Substitutions in a minibinder designed against glutaredoxin

Target, a glutaredoxin from Pseudomonadota: MAKITIYTTMFCPYCIRAKKLLKSKGQEFEEIDIGEHPRERAVMMEKAGGARTVPQIFIGDRHVGGCDDLYALERAGKLDPLLA

Starting binder: GNIDSEADVLRAIRKVYRFLRRNGDSEEEMVRALKRRAGDKVSRDKVRSLVRGVRSIQRMLDNGERDEVFREFLRRAKRLLRKFRDVIDDLDDD

The predicted pose of the binder on its target:
């Protein structure tokens, strides 16, 4: 039951797609909109090793990466074990 | 004006888009131009969000994209455009 955090902005297609995958797995997650909360951009960047783009996805303290990284884990069968 | 229907949202988007195109070639130029018109009424962060939203939605319109992302962007744009209602009304001469 690791906490899931996704950093987003309002007009972000990849953010919508990433959330869709997480929802398809029955997952609840905290969404942090960095356009509405500019100070959270700095927090995201520090946690994401300097990455500036959205989405950024965290499962617990693990930085998964962006939308493509999340979908790559799914394709490899590695996402479900992280969500358990 | 009222921003209730999808048609209202699209009219507002077209009006803002025309203003942005006349007043900038880059995102930062467009943000600066719209922020100047908005003054203290709306934060720069919200101005940037609207600029990005309007440009994204217009691109989807031009490409004929009408999928679930487009629909969600319109919903989000509606809420944001309502915060700019007075600013948008003052853009009428464009």
């Amino acid at each position: 039951m690791a906490k899931i955090t996704i950093y987003t902005t309002m007009f972000c297609p990849y953010c919508i797609r990433a959330k869709k995958l997480l929802k398809s797995k029955g997952q609840e997650f905290e969404e942090i909109d960095i356009g509405e909360h500019p100070r959270e951009r700095a927090v995201m960047m520090e946690k994401a090793g300097g990455a500036r783009t959205v989405p950024q996805i965290f499962i617990g303290d693990r930085h998964v990466g962006g939308c493509d990284d999340l979908y790559a884990l799914e394709r490899a069968g590695k996402l479900d074990p992280l969500l358990a | 004006g009222n921003i209730d229907s999808e048609a209202d949202v699209l009219r507002a988007i077209r009006k803002v888009y025309r203003f942005l195109r006349r007043n900038g070639d880059s995102e930062e130029e467009m943000v600066r131009a719209l922020k100047r018109r908005a003054g203290d009424k709306v934060s720069r962060d919200k101005v940037r969000s609207l600029v990005r939203g309007v440009r994204s939605i217009q691109r989807m319109l031009d490409n004929g994209e009408r999928d679930e992302v487009f629909r969600e962007f319109l919903r989000r744009a509606k809420r944001l455009l309502r915060k700019f209602r007075d600013v948008i009304d003052d853009l009428d001469d464009d």

All structures and effects on binding described here were computed, and none was measured experimentally.

1. The first trial introduced S49L in binder helix 3, where serine only grazed target F11. The variant's engagement with the target likely remained steady. Leucine lay against target M10, but this nonpolar contact brought no evident benefit, and the parent sequence was kept.

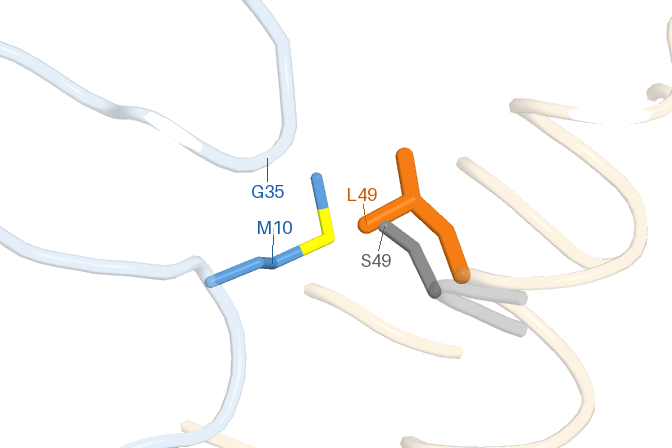
S49L near target M10 and G35, with the old side chain in gray, the new one in orange and target residues in blue. In every panel, a dashed line is a polar contact in that particular model; only those that persist from model to model count as bonds in the text.

2. D25K/D45R replaced a loop aspartate with no stable target contact and a helix 3 aspartate at the margin of target G35 and P38. Predicted binding after D25K/D45R was stronger, and both substitutions entered the parent sequence. K25 made no lasting contact either, whereas R45 rested on target E36 and P38, and binder R52 was no longer close to the like-charged target R41. A positive side chain plausibly suited E36 better than a negative one, although neither substitution was tested alone.

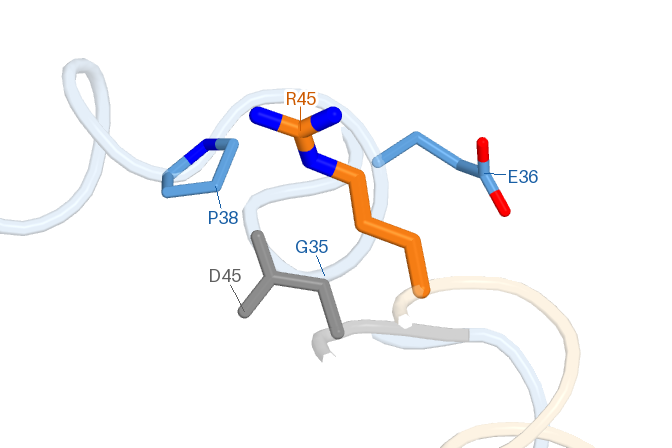
D45R with target G35, E36 and P38.

3. F73L altered a helix 4 residue that packed against target F11, C12, P13 and I16. The variant showed a predicted affinity gain and became the parent sequence. Leucine held F11, P13 and I16 but not C12. Binder K46 also lost its salt bridge to target E36, and binder R76 its packing on target M10. These losses did not explain the gain; leucine may simply have fitted the hydrophobic patch more comfortably than a rigid ring.

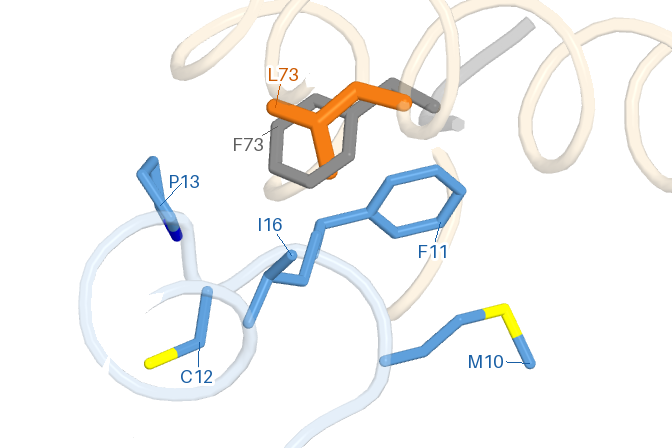
F73L with target M10, F11, C12, P13 and I16.

4. V69A shortened a helix 4 side chain lying on target P13 and I16. For this variant, the computed strength of binding grew, and V69A was carried forward. Alanine kept those contacts and added target R17. Binder M60 now met target P13 and binder E65 formed a salt bridge with R17, while binder A77 left target F11. The smaller residue probably let this end of the helix settle closer to the target.

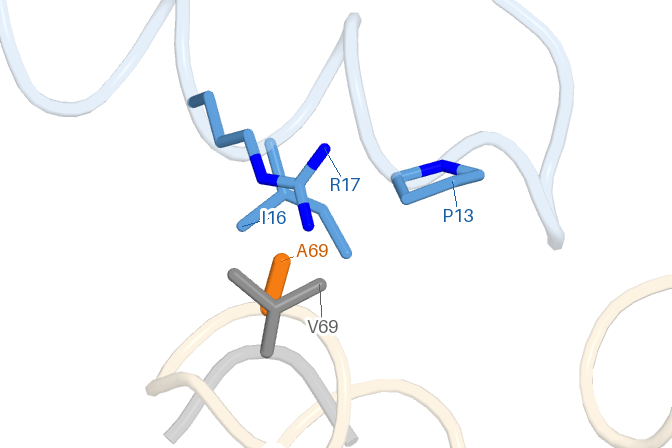
V69A with target P13, I16 and R17.

5. S49L/G53A enlarged two helix 3 residues that each brushed target F11. Engagement with the target likely stayed level, so neither substitution was kept. A53 packed against F11, while L49 remained peripheral. Extra nonpolar surface on this side of the ring apparently added little.

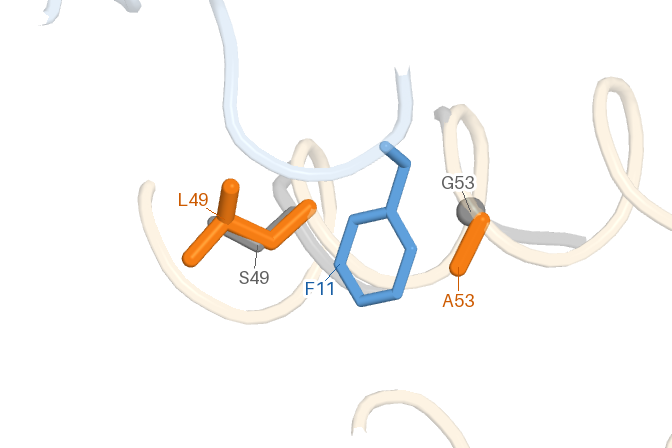
S49L/G53A with target F11.

6. V42A trimmed a binder loop residue that had no persistent contact with the target. Modelled binding after V42A was about the same, and the parent sequence stood. Alanine was equally uninvolved, as might be expected away from the interface.

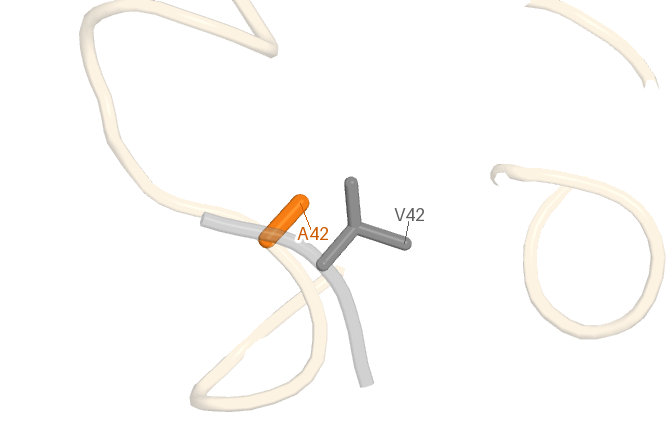
V42A, with no target residue near enough to be drawn.

7. E68D/L73H changed two helix 4 residues: E68 lay against target K20 and formed a salt bridge with it, and L73 covered target F11, P13 and I16. The pair gave a large predicted loss of affinity and was discarded. The complex could not be modelled with confidence, so no new contacts could be assigned. The shorter aspartate may have fallen short of K20, and the polar histidine may have suited the hydrophobic patch poorly, but their effects could not be separated.

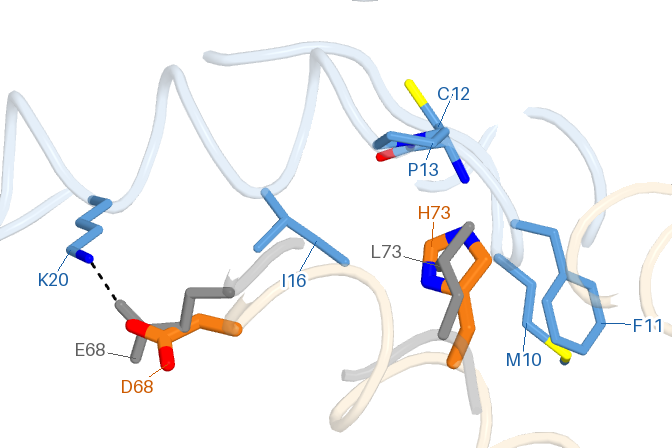
E68D/L73H with target M10, F11, C12, P13, I16 and K20.

8. L73D placed an acid at the binder position covering target F11, P13 and I16. The computed strength of binding shrank sharply, and leucine was retained. Again, no reliable binding arrangement emerged. Burying a carboxylate among nonpolar groups strips it of water without supplying a partner, which probably accounted for the loss.

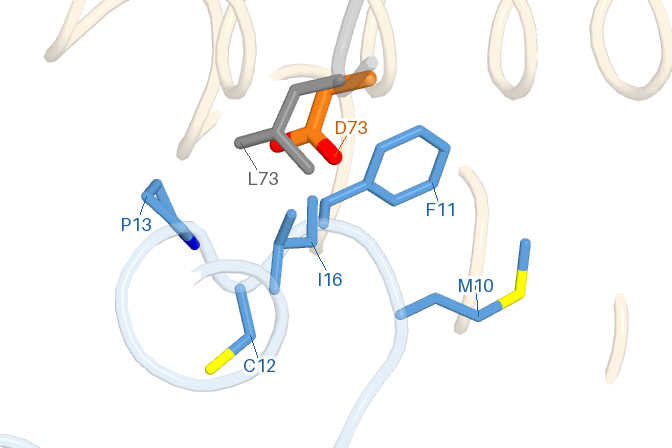
L73D with target M10, F11, C12, P13 and I16.

9. R45Q removed the charge from a helix 3 residue that, in the current parent sequence, only skirted target G35 and E36. The variant's engagement with the target likely held steady, and arginine stayed. Glutamine retained a faint contact with G35. Positive charge thus seemed dispensable here, and any contribution from this position in trial 2 may have come from removing the aspartate.

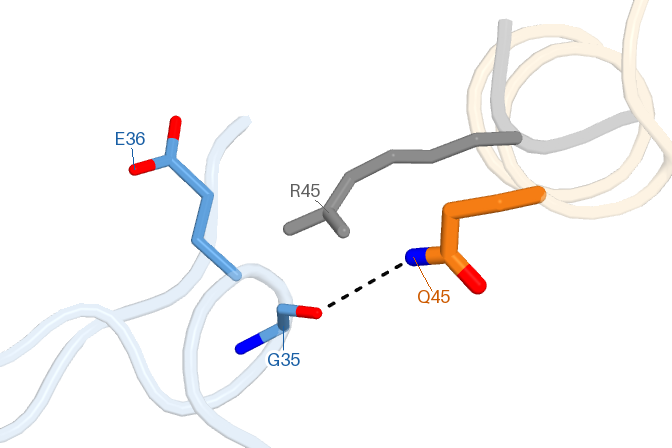
R45Q with target G35 and E36.

10. D67E/A69W lengthened a loop residue salt-bridged to target R17 and enlarged the helix 4 alanine seated on target P13, I16 and R17. Predicted binding after D67E/A69W was far weaker, and neither substitution was adopted. The variant had no dependable modelled placement on the target. Crowding by tryptophan would agree with the earlier preference for alanine over valine, though D67E could also have contributed.

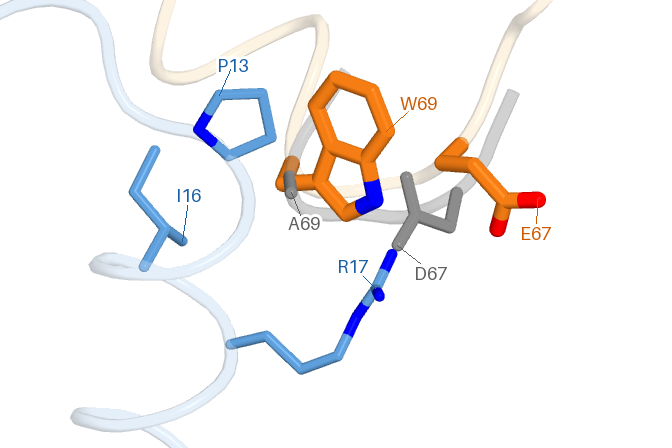
D67E/A69W with target P13, I16 and R17.

11. L73V/L80M changed two helix 4 leucines, the first touching target F11, P13 and I16 and the second only F11. The result was a predicted affinity loss, leaving the parent sequence unchanged. M80 preserved the F11 contact and binder R76 regained target M10, but V73 reached F11 alone. Valine was probably too short to span the patch, although a cost from L80M was not excluded.

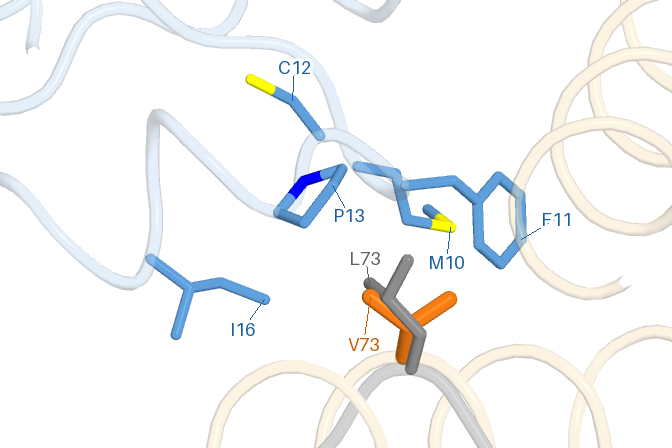
L73V with target M10, F11, C12, P13 and I16.

12. E65R reversed the charge of a binder loop residue that formed a salt bridge with target R17. For this variant, the modelled strength of binding fell steeply, and glutamate was kept. R65 found no stable partner, and the hydrogen bond from binder S56 to the backbone of target F11 disappeared. Replacing attraction to R17 with repulsion may have shifted the binder enough to disturb other contacts.

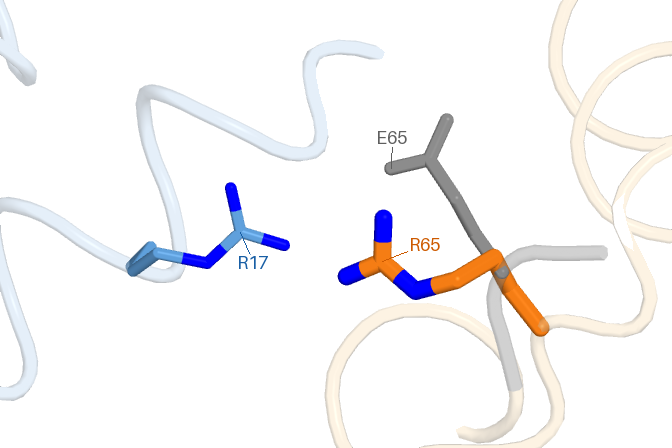
E65R with target R17.

13. E72R reversed the charge of a helix 4 residue resting on target I16. Engagement with the target likely faded markedly, and the substitution was dropped. Arginine still lay on I16, but binder S56 again lost its hydrogen bond to the target F11 backbone. Since the packing survived, charge was the likelier cause: the target helix bearing I16 also carries the positive R17, K19, K20 and K23.

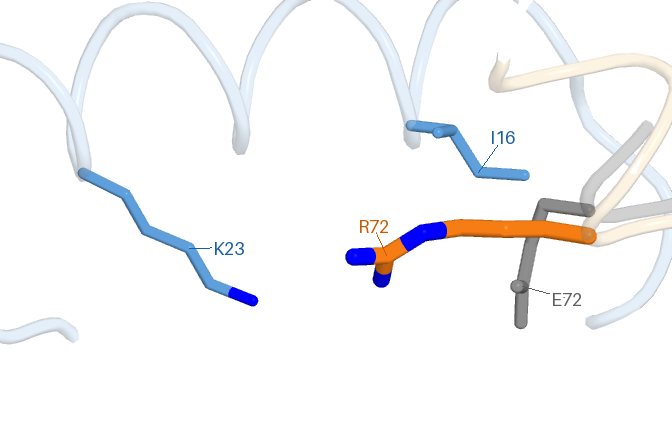
E72R with target I16 and K23.

14. S49L/R52E replaced two helix 3 residues that made only glancing contact with target F11. Computed binding after S49L/R52E was stronger, and both substitutions joined the parent sequence. L49 packed against target M10, while E52 stayed at the edge of F11. S49L had made little difference in trials 1 and 5, which suggested a role for R52E or for the combination. Removing a positive charge may have helped, as R52 had been near target R41 in the starting design, but E52 made no contact that explained the gain.

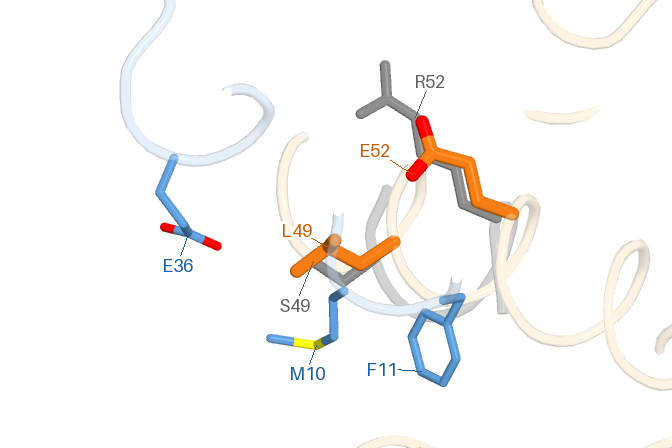
S49L/R52E with target M10, F11 and E36.

15. E65L put a nonpolar side chain in place of the loop glutamate paired with target R17. The variant showed a predicted loss of affinity and was not carried forward. Leucine scarcely reached R17 and could not form a salt bridge. The loss was milder than with E65R, consistent with removing an attraction without adding a repulsion.

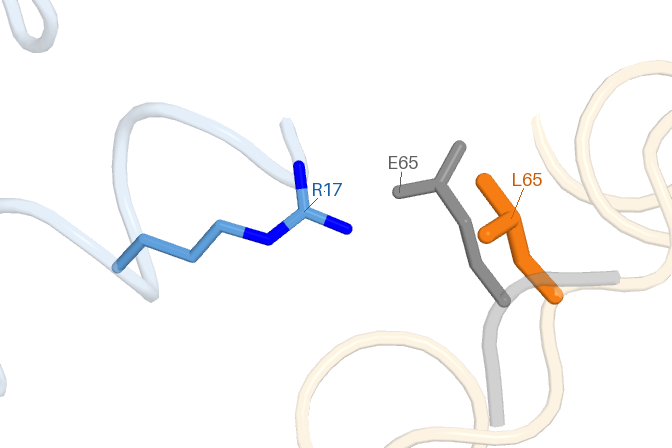
E65L with target R17.

16. M60F introduced an aromatic ring where helix 3 met target P13. The computed strength of binding dropped greatly, and methionine was retained. F60 still lay on P13, and binder R76 gained a contact with target I16. The contacts offered no clear explanation, though a rigid ring may have been harder to accommodate than flexible methionine.

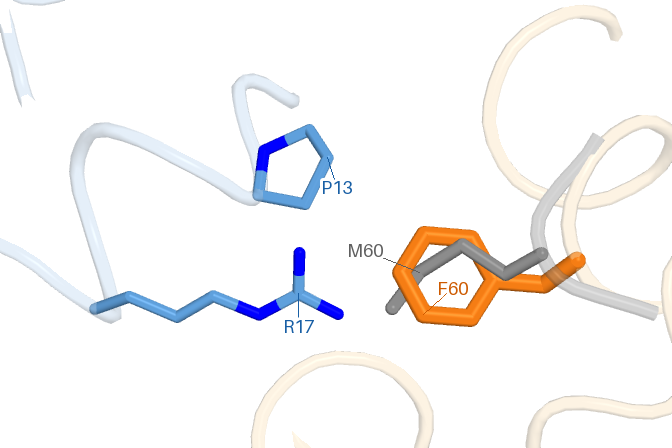
M60F with target P13 and R17.

The best design was the parent sequence established in trial 14, carrying D25K/D45R/S49L/R52E/V69A/F73L. It was predicted to bind far better than the starting design, and its interface was modelled with confidence.

Final binder: GNIDSEADVLRAIRKVYRFLRRNGKSEEEMVRALKRRAGDKVSRRKVRLLVEGVRSIQRMLDNGERDEAFRELLRRAKRLLRKFRDVIDDLDDD

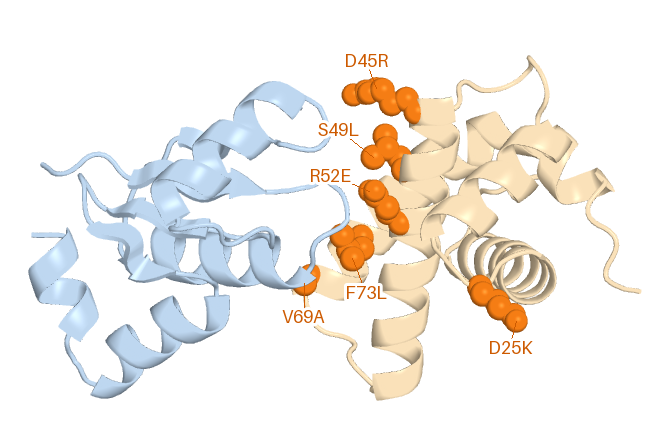
The final complex, with the target in pale blue, the binder in pale orange and side chains that differ from the start as orange spheres.

The predictions favored closely fitted nonpolar side chains over target F11, P13 and I16. Leucine was the best residue tried at binder position 73, alanine was preferred to valine at 69, and methionine to phenylalanine at 60. Binder L80 and R76 also covered F11, and L49 met target M10. Binder S56 and R76 hydrogen-bonded to the backbones of F11 and M10, respectively, although R76 remained near the like-charged target K19.

Beside this patch, the predictions favored acidic residues facing the target's basic helix, with binder E65 and D67 paired with R17, E68 with K20, and E72 lying on I16. Binder R45 formed a salt bridge with target E36 in the final model, but glutamine had served about as well, and position 42 also tolerated change. The changes to avoid, by these predictions, were aspartate at 73, phenylalanine at 60, loss of the acid at 65, and arginine at 65 or 72. Histidine or valine at 73 and tryptophan at 69 also appeared unfavorable, although each was tested only alongside another substitution.